Q: What surface does this 86-residue minibinder cover on its target, a bacterial mannose-6-phosphate isomerase type II C-terminal domain-containing protein?

Target: MSVDSPNLEGLDAWAFEPRKVEKPWGYELIWAEADHYVGKVLFVKAGESLSLQFHRVKDESWLVQEGRAKLELGSAGDPVLKQEVIGAGATFRFRPGTVHRVTALEDTTIVEVSTNHLDDVVRLEDRYGREGTSEP

Starting binder: MTVKEKLRENQDFGGMDAEFIELLSPEEFVIFVLNETLFHAESLELAKKSGQLTEEKVEELASGIKEDYEFYLRLVEVYKAEKAAQ

Modelled complex:
Amino acid sequence: MSVDSPNLEGLDAWAFEPRKVEKPWGYELIWAEADHYVGKVLFVKAGESLSLQFHRVKDESWLVQEGRAKLELGSAGDPVLKQEVIGAGATFRFRPGTVHRVTALEDTTIVEVSTNHLDDVVRLEDRYGREGTSEP
Amino acid sequence: MTVKEKLRENQDFGGMDAEFIELLSPEEFVIFVLNETLFHAESLELAKKSGQLTEEKVEELASGIKEDYEFYLRLVEVYKAEKAAQ
Repeated sequence: MSVDSPNLEGLDAWAFEPRKVEKPWGYELIWAEADHYVGKVLFVKAGESLSLQFHRVKDESWLVQEGRAKLELGSAGDPVLKQEVIGAGATFRFRPGTVHRVTALEDTTIVEVSTNHLDDVVRLEDRYGREGTSEP
Repeated sequence: MTVKEKLRENQDFGGMDAEFIELLSPEEFVIFVLNETLFHAESLELAKKSGQLTEEKVEELASGIKEDYEFYLRLVEVYKAEKAAQ
């Protein structure tokens, strides 16, 4: 029996250089960007909020890695949003159309994975909000 | 002037998408603005307990809550006028 060693040739060519995007509320660190998915870290400074938003196509999930925040959730067209205090270990999925925002009660780190909307059909550009989105 | 046009004038805040506002009646939008203002005021009080905010940052955030509320009230007036013209 032989044990095949992994081919490590070109391993440094597989490295991805993270992109840090400064925001008024903190920053996003894009650590993965592939054809079908994007991975980000969101850092939200204590007291700051992300934009209240929903996505037409983007499907995303969050894991709160560290900190404490208040989450707002709802459907488009609802004048009153559900609120929940969230902390480390909490997980959420925001399907397209889910109105969401987080407001940090202390410095808060969120790991986000999502579908890659940059490769979505061009006909969806009008549906990608640029106001308060994670786009660089 | 439309809500969309007014929102473009104030692009620096994590403002609402005009399409979201248009799903609400002007009366529902007033309710939304009130609830969001209260949400942020409550959140600031909780955040102050973290010990991670300076007095200067607290004043900045409080001022921001007031400025947002004032902008949203003007947006309500634009939206009411837009609907009345339809």

A: It lies across strands and neighboring loops, where the target's nonpolar L52, P79 and L105 mix with charged K70, E72 and R101. The binder's third helix supplies much of the contact. All structures and binding effects here are a model's plausible estimates, not measurements. Each variant is compared with the reference, the best design so far.

Q: What comes of editing the binder from E to D at position 19 and L to W at position 46?

A: Predicted affinity decreases. The shorter D19 loses the salt bridge to target R56, a possible cause, while W46 rests against target L105 as leucine does.

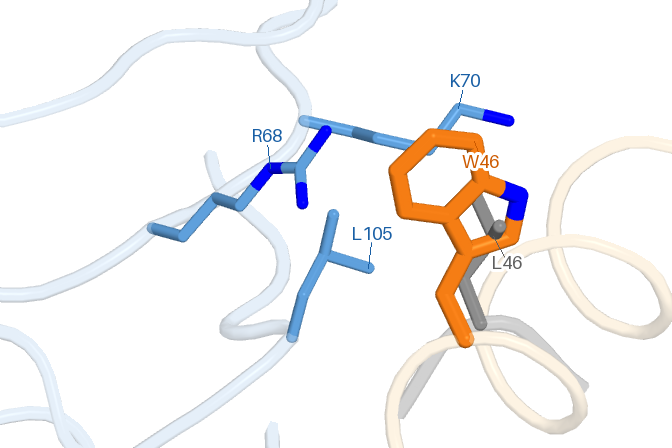
L to W at position 46 near target K70 and L105, with the old side chain gray, the new orange and target residues blue. Each close-up shows one of several predicted models, with close polar atoms joined by dashes; the text goes by what most predictions agree on, which may be fewer bonds.

Q: And E to L at position 19, I to L at 31 and L to F at 61?

A: A large predicted loss. Uncharged L19 cannot pair with target R56, L31 loses a faint contact, and F61 leaves target G47 as the binder shifts.

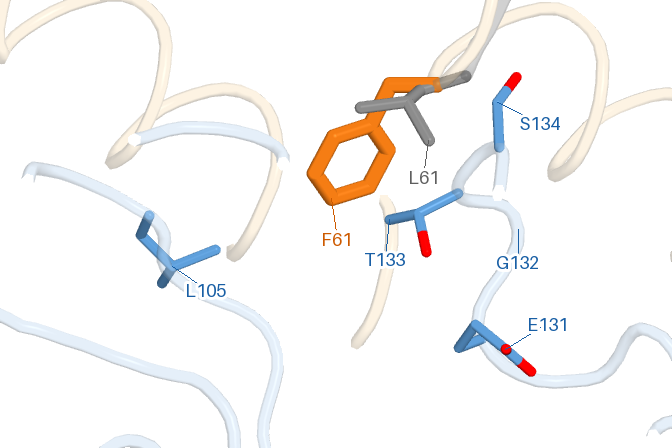
L to F at position 61 near target L105 and T133, with the old binder overlaid on the new pose.

Q: What about E to P at position 19, H to F at 40 and S to A at 50?

A: This is computed to be very unfavorable. P19 trades the salt bridge for contact with target V122, and F40 touches target R101 without histidine's hydrogen bond. A50 stays against target E106, though the binder moves.

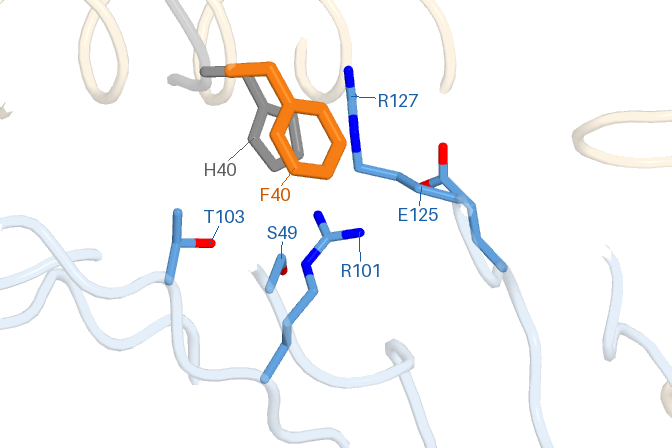
H to F at position 40 near target R101 and R127.

Q: F to A at position 20, with E to W at 42?

A: Predicted affinity drops sharply. The binder cannot be placed reliably. The edits remove a ring lying against target A76 and V99 and a charge paired with target K70; either could matter.

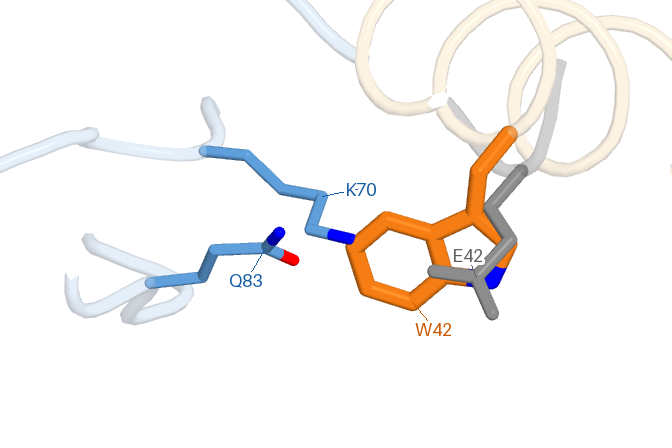
E to W at position 42 near target K70 and Q83, overlaid on the earlier pose.

Q: How about F to Q at position 32 and S to T at 43?

A: The variant is far inferior by the score. T43 settles against target T103, but polar Q32 gives up the ring's packing against target L52, P79 and L81, probably the costly change.

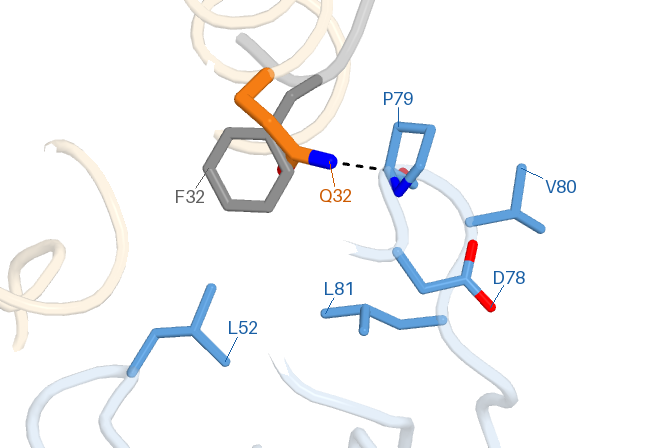
F to Q at position 32 near target L52, P79 and L81.

Q: L to K at position 23 and L to H at 46?

A: These are predicted to be very damaging, leaving the binder's placement uncertain. The leucines cover target A76, G77 and L105, and lysine may suit the small, uncharged first two poorly.

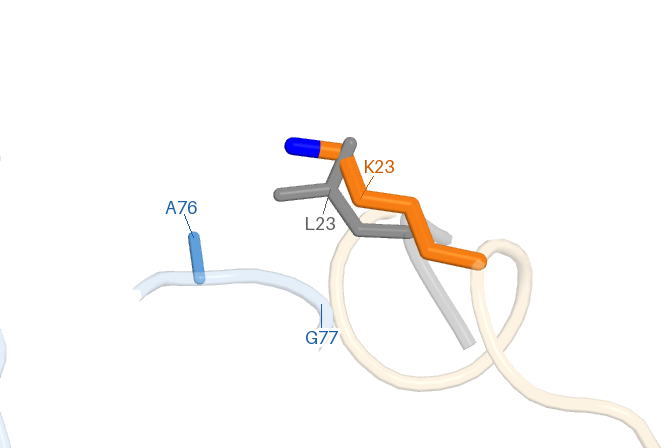
L to K at position 23 near target A76 and G77.

Q: What follows from L to K at position 24 and A to V at 47?

A: A large predicted loss. K24 hydrogen-bonds to the backbone of target D78, and V47 adds contact with target G47. However, the binder shifts and its positions 24, 28 and 32 leave target P79, suggesting that this proline needs covering.

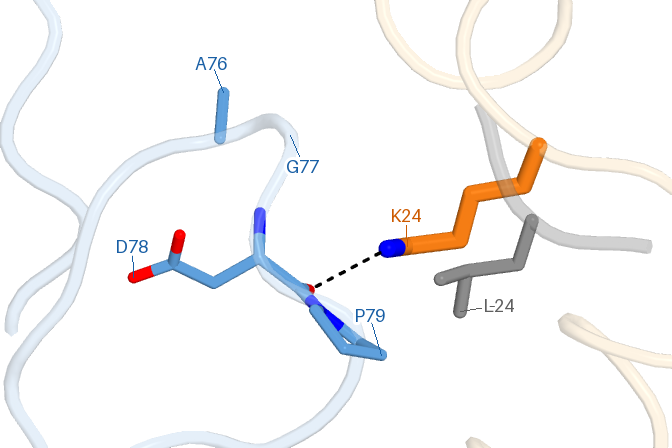
L to K at position 24 near target D78 and P79.

Q: And E to Y at position 28 with E to K at 36?

A: Predicted affinity is essentially unchanged, so the start remains the reference. Y28 lies along the target's P79 loop, and K36 pairs with target E72 but approaches positive R101. The shifted binder loses its bridge to target R56, so gains and losses may cancel.

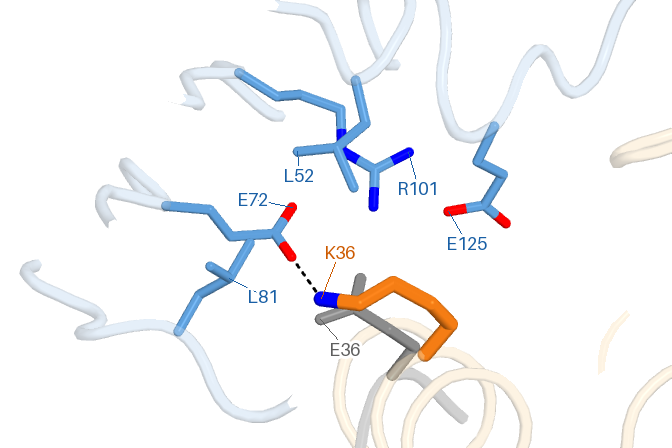
E to K at position 36 near target E72 and R101.

Q: D to E at position 12, F to Y at 39 and S to T at 43?

A: A predicted gain, and this becomes the reference. Y39, with its added hydroxyl, hydrogen-bonds to target T103 and the K70 backbone, while T43, with an extra methyl, meets T103. E12 has no stable contact, but binder D17 gains backbone bonds to target R123. No single edit can take the credit.

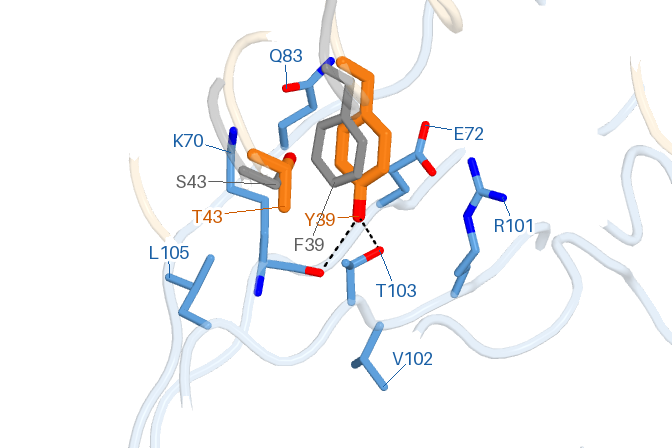
F to Y at position 39 and S to T at 43 near target K70 and T103.

Q: What about G to L at position 14 and Y to F at 39?

A: Predicted affinity increases, and both edits carry forward. F39 loses tyrosine's hydrogen bonds but keeps most of its packing. L14 bonds backbone to backbone with target D126, perhaps because leucine steadies the first helix better than flexible glycine.

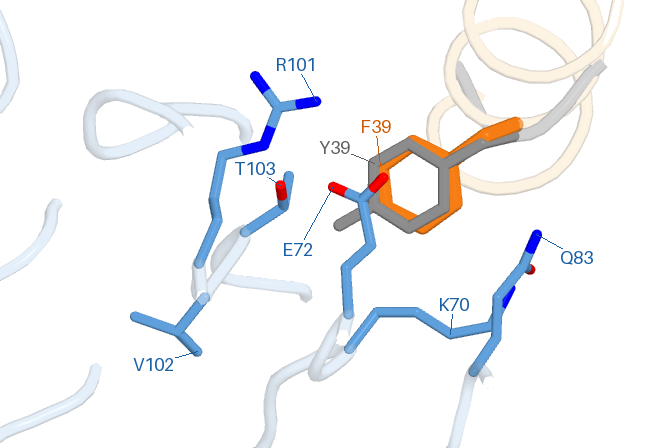
Y to F at position 39 near target K70, E72 and T103.

Q: L to M at position 14, F to M at 39 and E to N at 42?

A: Together they are computed to be highly unfavorable, with no dependable placement. Losing both the ring and the negative charge beside target K70 is a plausible reason.

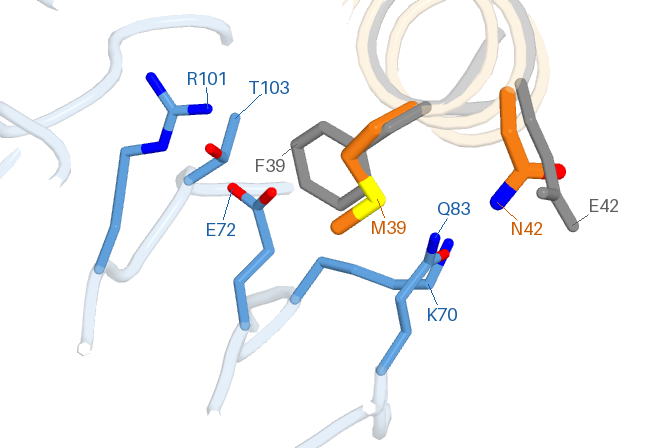
F to M at position 39 and E to N at 42 near target K70, overlaid on the earlier pose.

Q: How do E to N at position 36 and A to Y at 47 fare?

A: They are far inferior by the score. N36 exchanges a salt bridge with target R101 for a hydrogen bond. Y47 reaches the backbone of target A104, but binder S50 loses target L105 and E106, suggesting crowding by the ring.

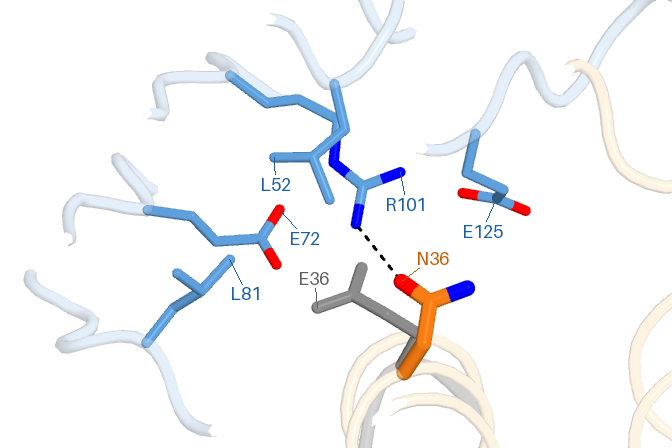
E to N at position 36 near target E72 and R101.

Q: F to Y at position 39, with L to Q at 61?

A: A predicted loss. Y39 regains its hydrogen bonds, while Q61 replaces packing against target G47 with a backbone hydrogen bond. Since tyrosine also appears in an earlier gain, glutamine is the likelier cause.

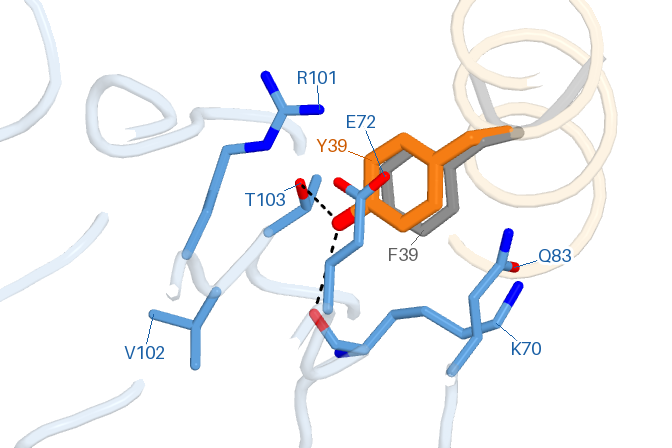
F to Y at position 39 near target K70 and T103.

Q: And E to Q at position 36 with L to E at 46?

A: The pair is predicted to be advantageous and gives the new reference. Neutral Q36 surrenders the bridge to target R101 but probably relieves repulsion from target E72 and E125. E46 leaves target L105 for a salt bridge with target K70, which binder T43 now hydrogen-bonds to as well.

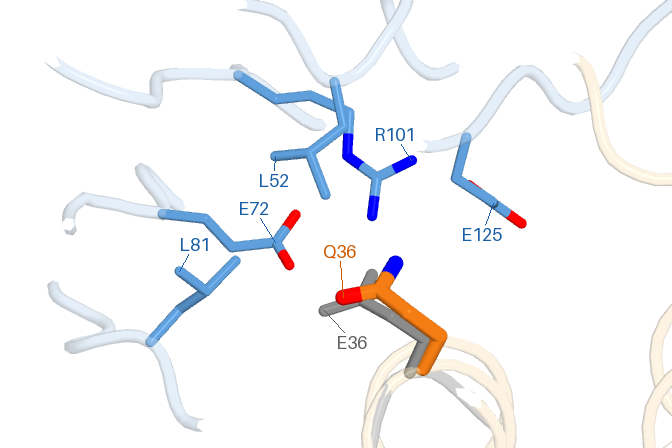
E to Q at position 36 near target E72, R101 and E125.

Q: L to I at position 24 and E to S at 46?

A: Predicted affinity falls steeply, and the binding arrangement is unresolved. Serine cannot keep the salt bridge to target K70, and isoleucine's branching may fit the target's P79 loop poorly.

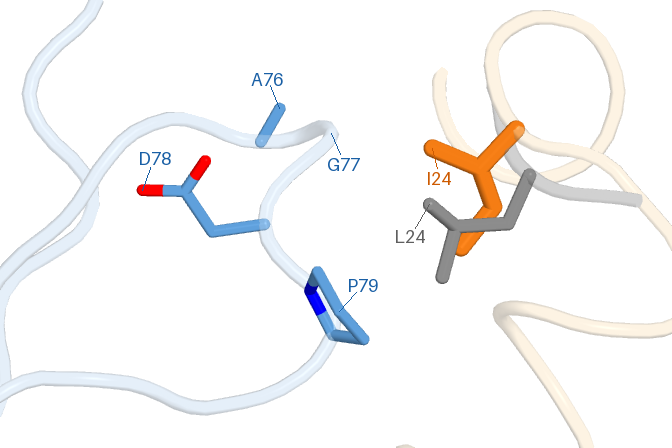
L to I at position 24 near target G77, D78 and P79.

Q: What of F to D at position 39, H to D at 40 and S to F at 50?

A: A large predicted loss, with no trustworthy pose. The aspartates replace rings beside target E72 and E125, inviting repulsion, and F50 lacks serine's hydroxyl for bonding to the backbone of target L105.

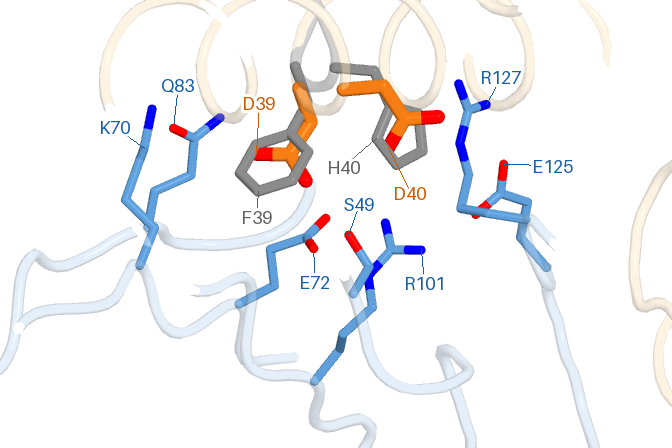
H to D at position 40 and F to D at 39 near target E72 and E125, overlaid on the earlier pose.

Q: F to E at position 32, E to Q at 42 and K to R at 57?

A: This is predicted to be severely damaging, and the new contacts are uncertain. E32 would put charge against nonpolar target L52, P79 and L124. Q42 cannot form the salt bridge to target K70, although R57 retains the charge suited to target E48.

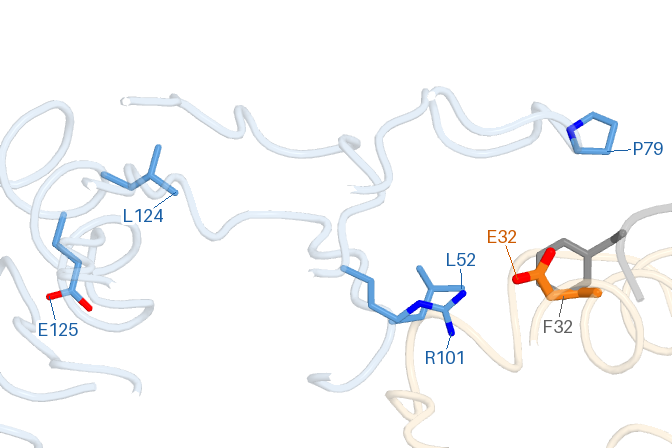
F to E at position 32 near target L52, P79 and L124.

Q: How about F to W at position 13 and R to L at 74?

A: They are predicted to be tolerated, with little change, and the reference stays. W13 loses contact with target R130 and T133, and L74 no longer grazes target P136, suggesting that these contacts are dispensable.

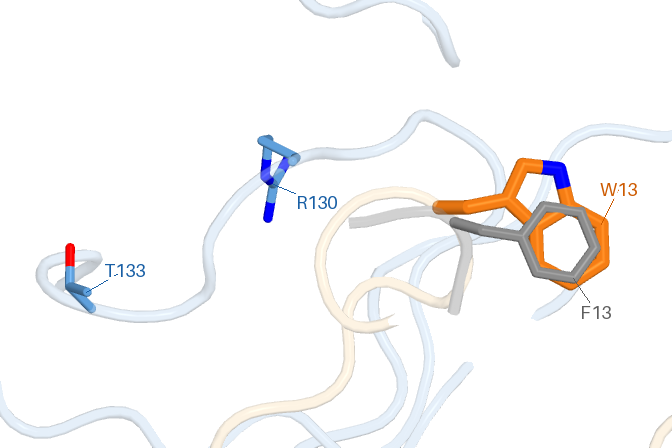
F to W at position 13 near target R130 and T133.

Q: H to S at position 40, T to S at 43 and D to A at 68?

A: Predicted affinity decreases greatly, and no clear pose emerges. The smaller side chains probably forfeit several contacts: H40 with target E125 and R127, T43 with target T103, and D68's salt bridges with target R127 and R130.

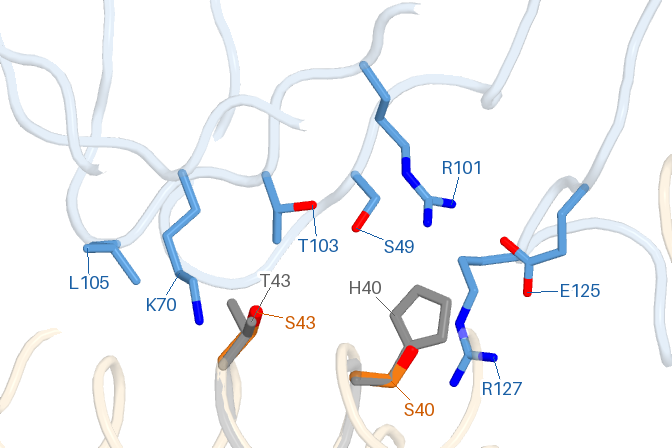
H to S at position 40 and T to S at 43 near target T103 and R127, overlaid on the earlier pose.

Q: Which design is best overall?

A: The one carrying E12, L14, Q36, T43 and E46. It is far superior to the start by the score, with a confidently predicted interface.

Final binder: MTVKEKLRENQEFLGMDAEFIELLSPEEFVIFVLNQTLFHAETLEEAKKSGQLTEEKVEELASGIKEDYEFYLRLVEVYKAEKAAQ

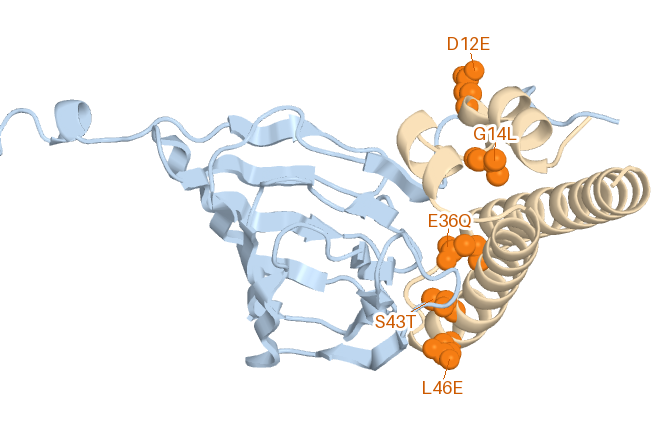
The final complex, with the target pale blue, the binder pale orange and side chains that differ from the start as orange spheres.

Q: What does this target want from a binder?

A: The predictions favor nonpolar cover from binder F20, L23, L24 and F32 around the target's P79 loop and nearby strands, plus an aromatic ring at 39. They favor acidic E42 and E46 with T43 around target K70, E19 facing target R56, and neutral glutamine at 36 among mixed charges. Binder L14 and D17 supply backbone bonds, while H40 and D68 engage target R127.

Because the edits come in groups, each preference is an inference. Still, the predictions argue against charge at binder positions 23, 24 or 32, aspartate at 39 and 40, bulk at 47, and trading established packing for an extra hydrogen bond.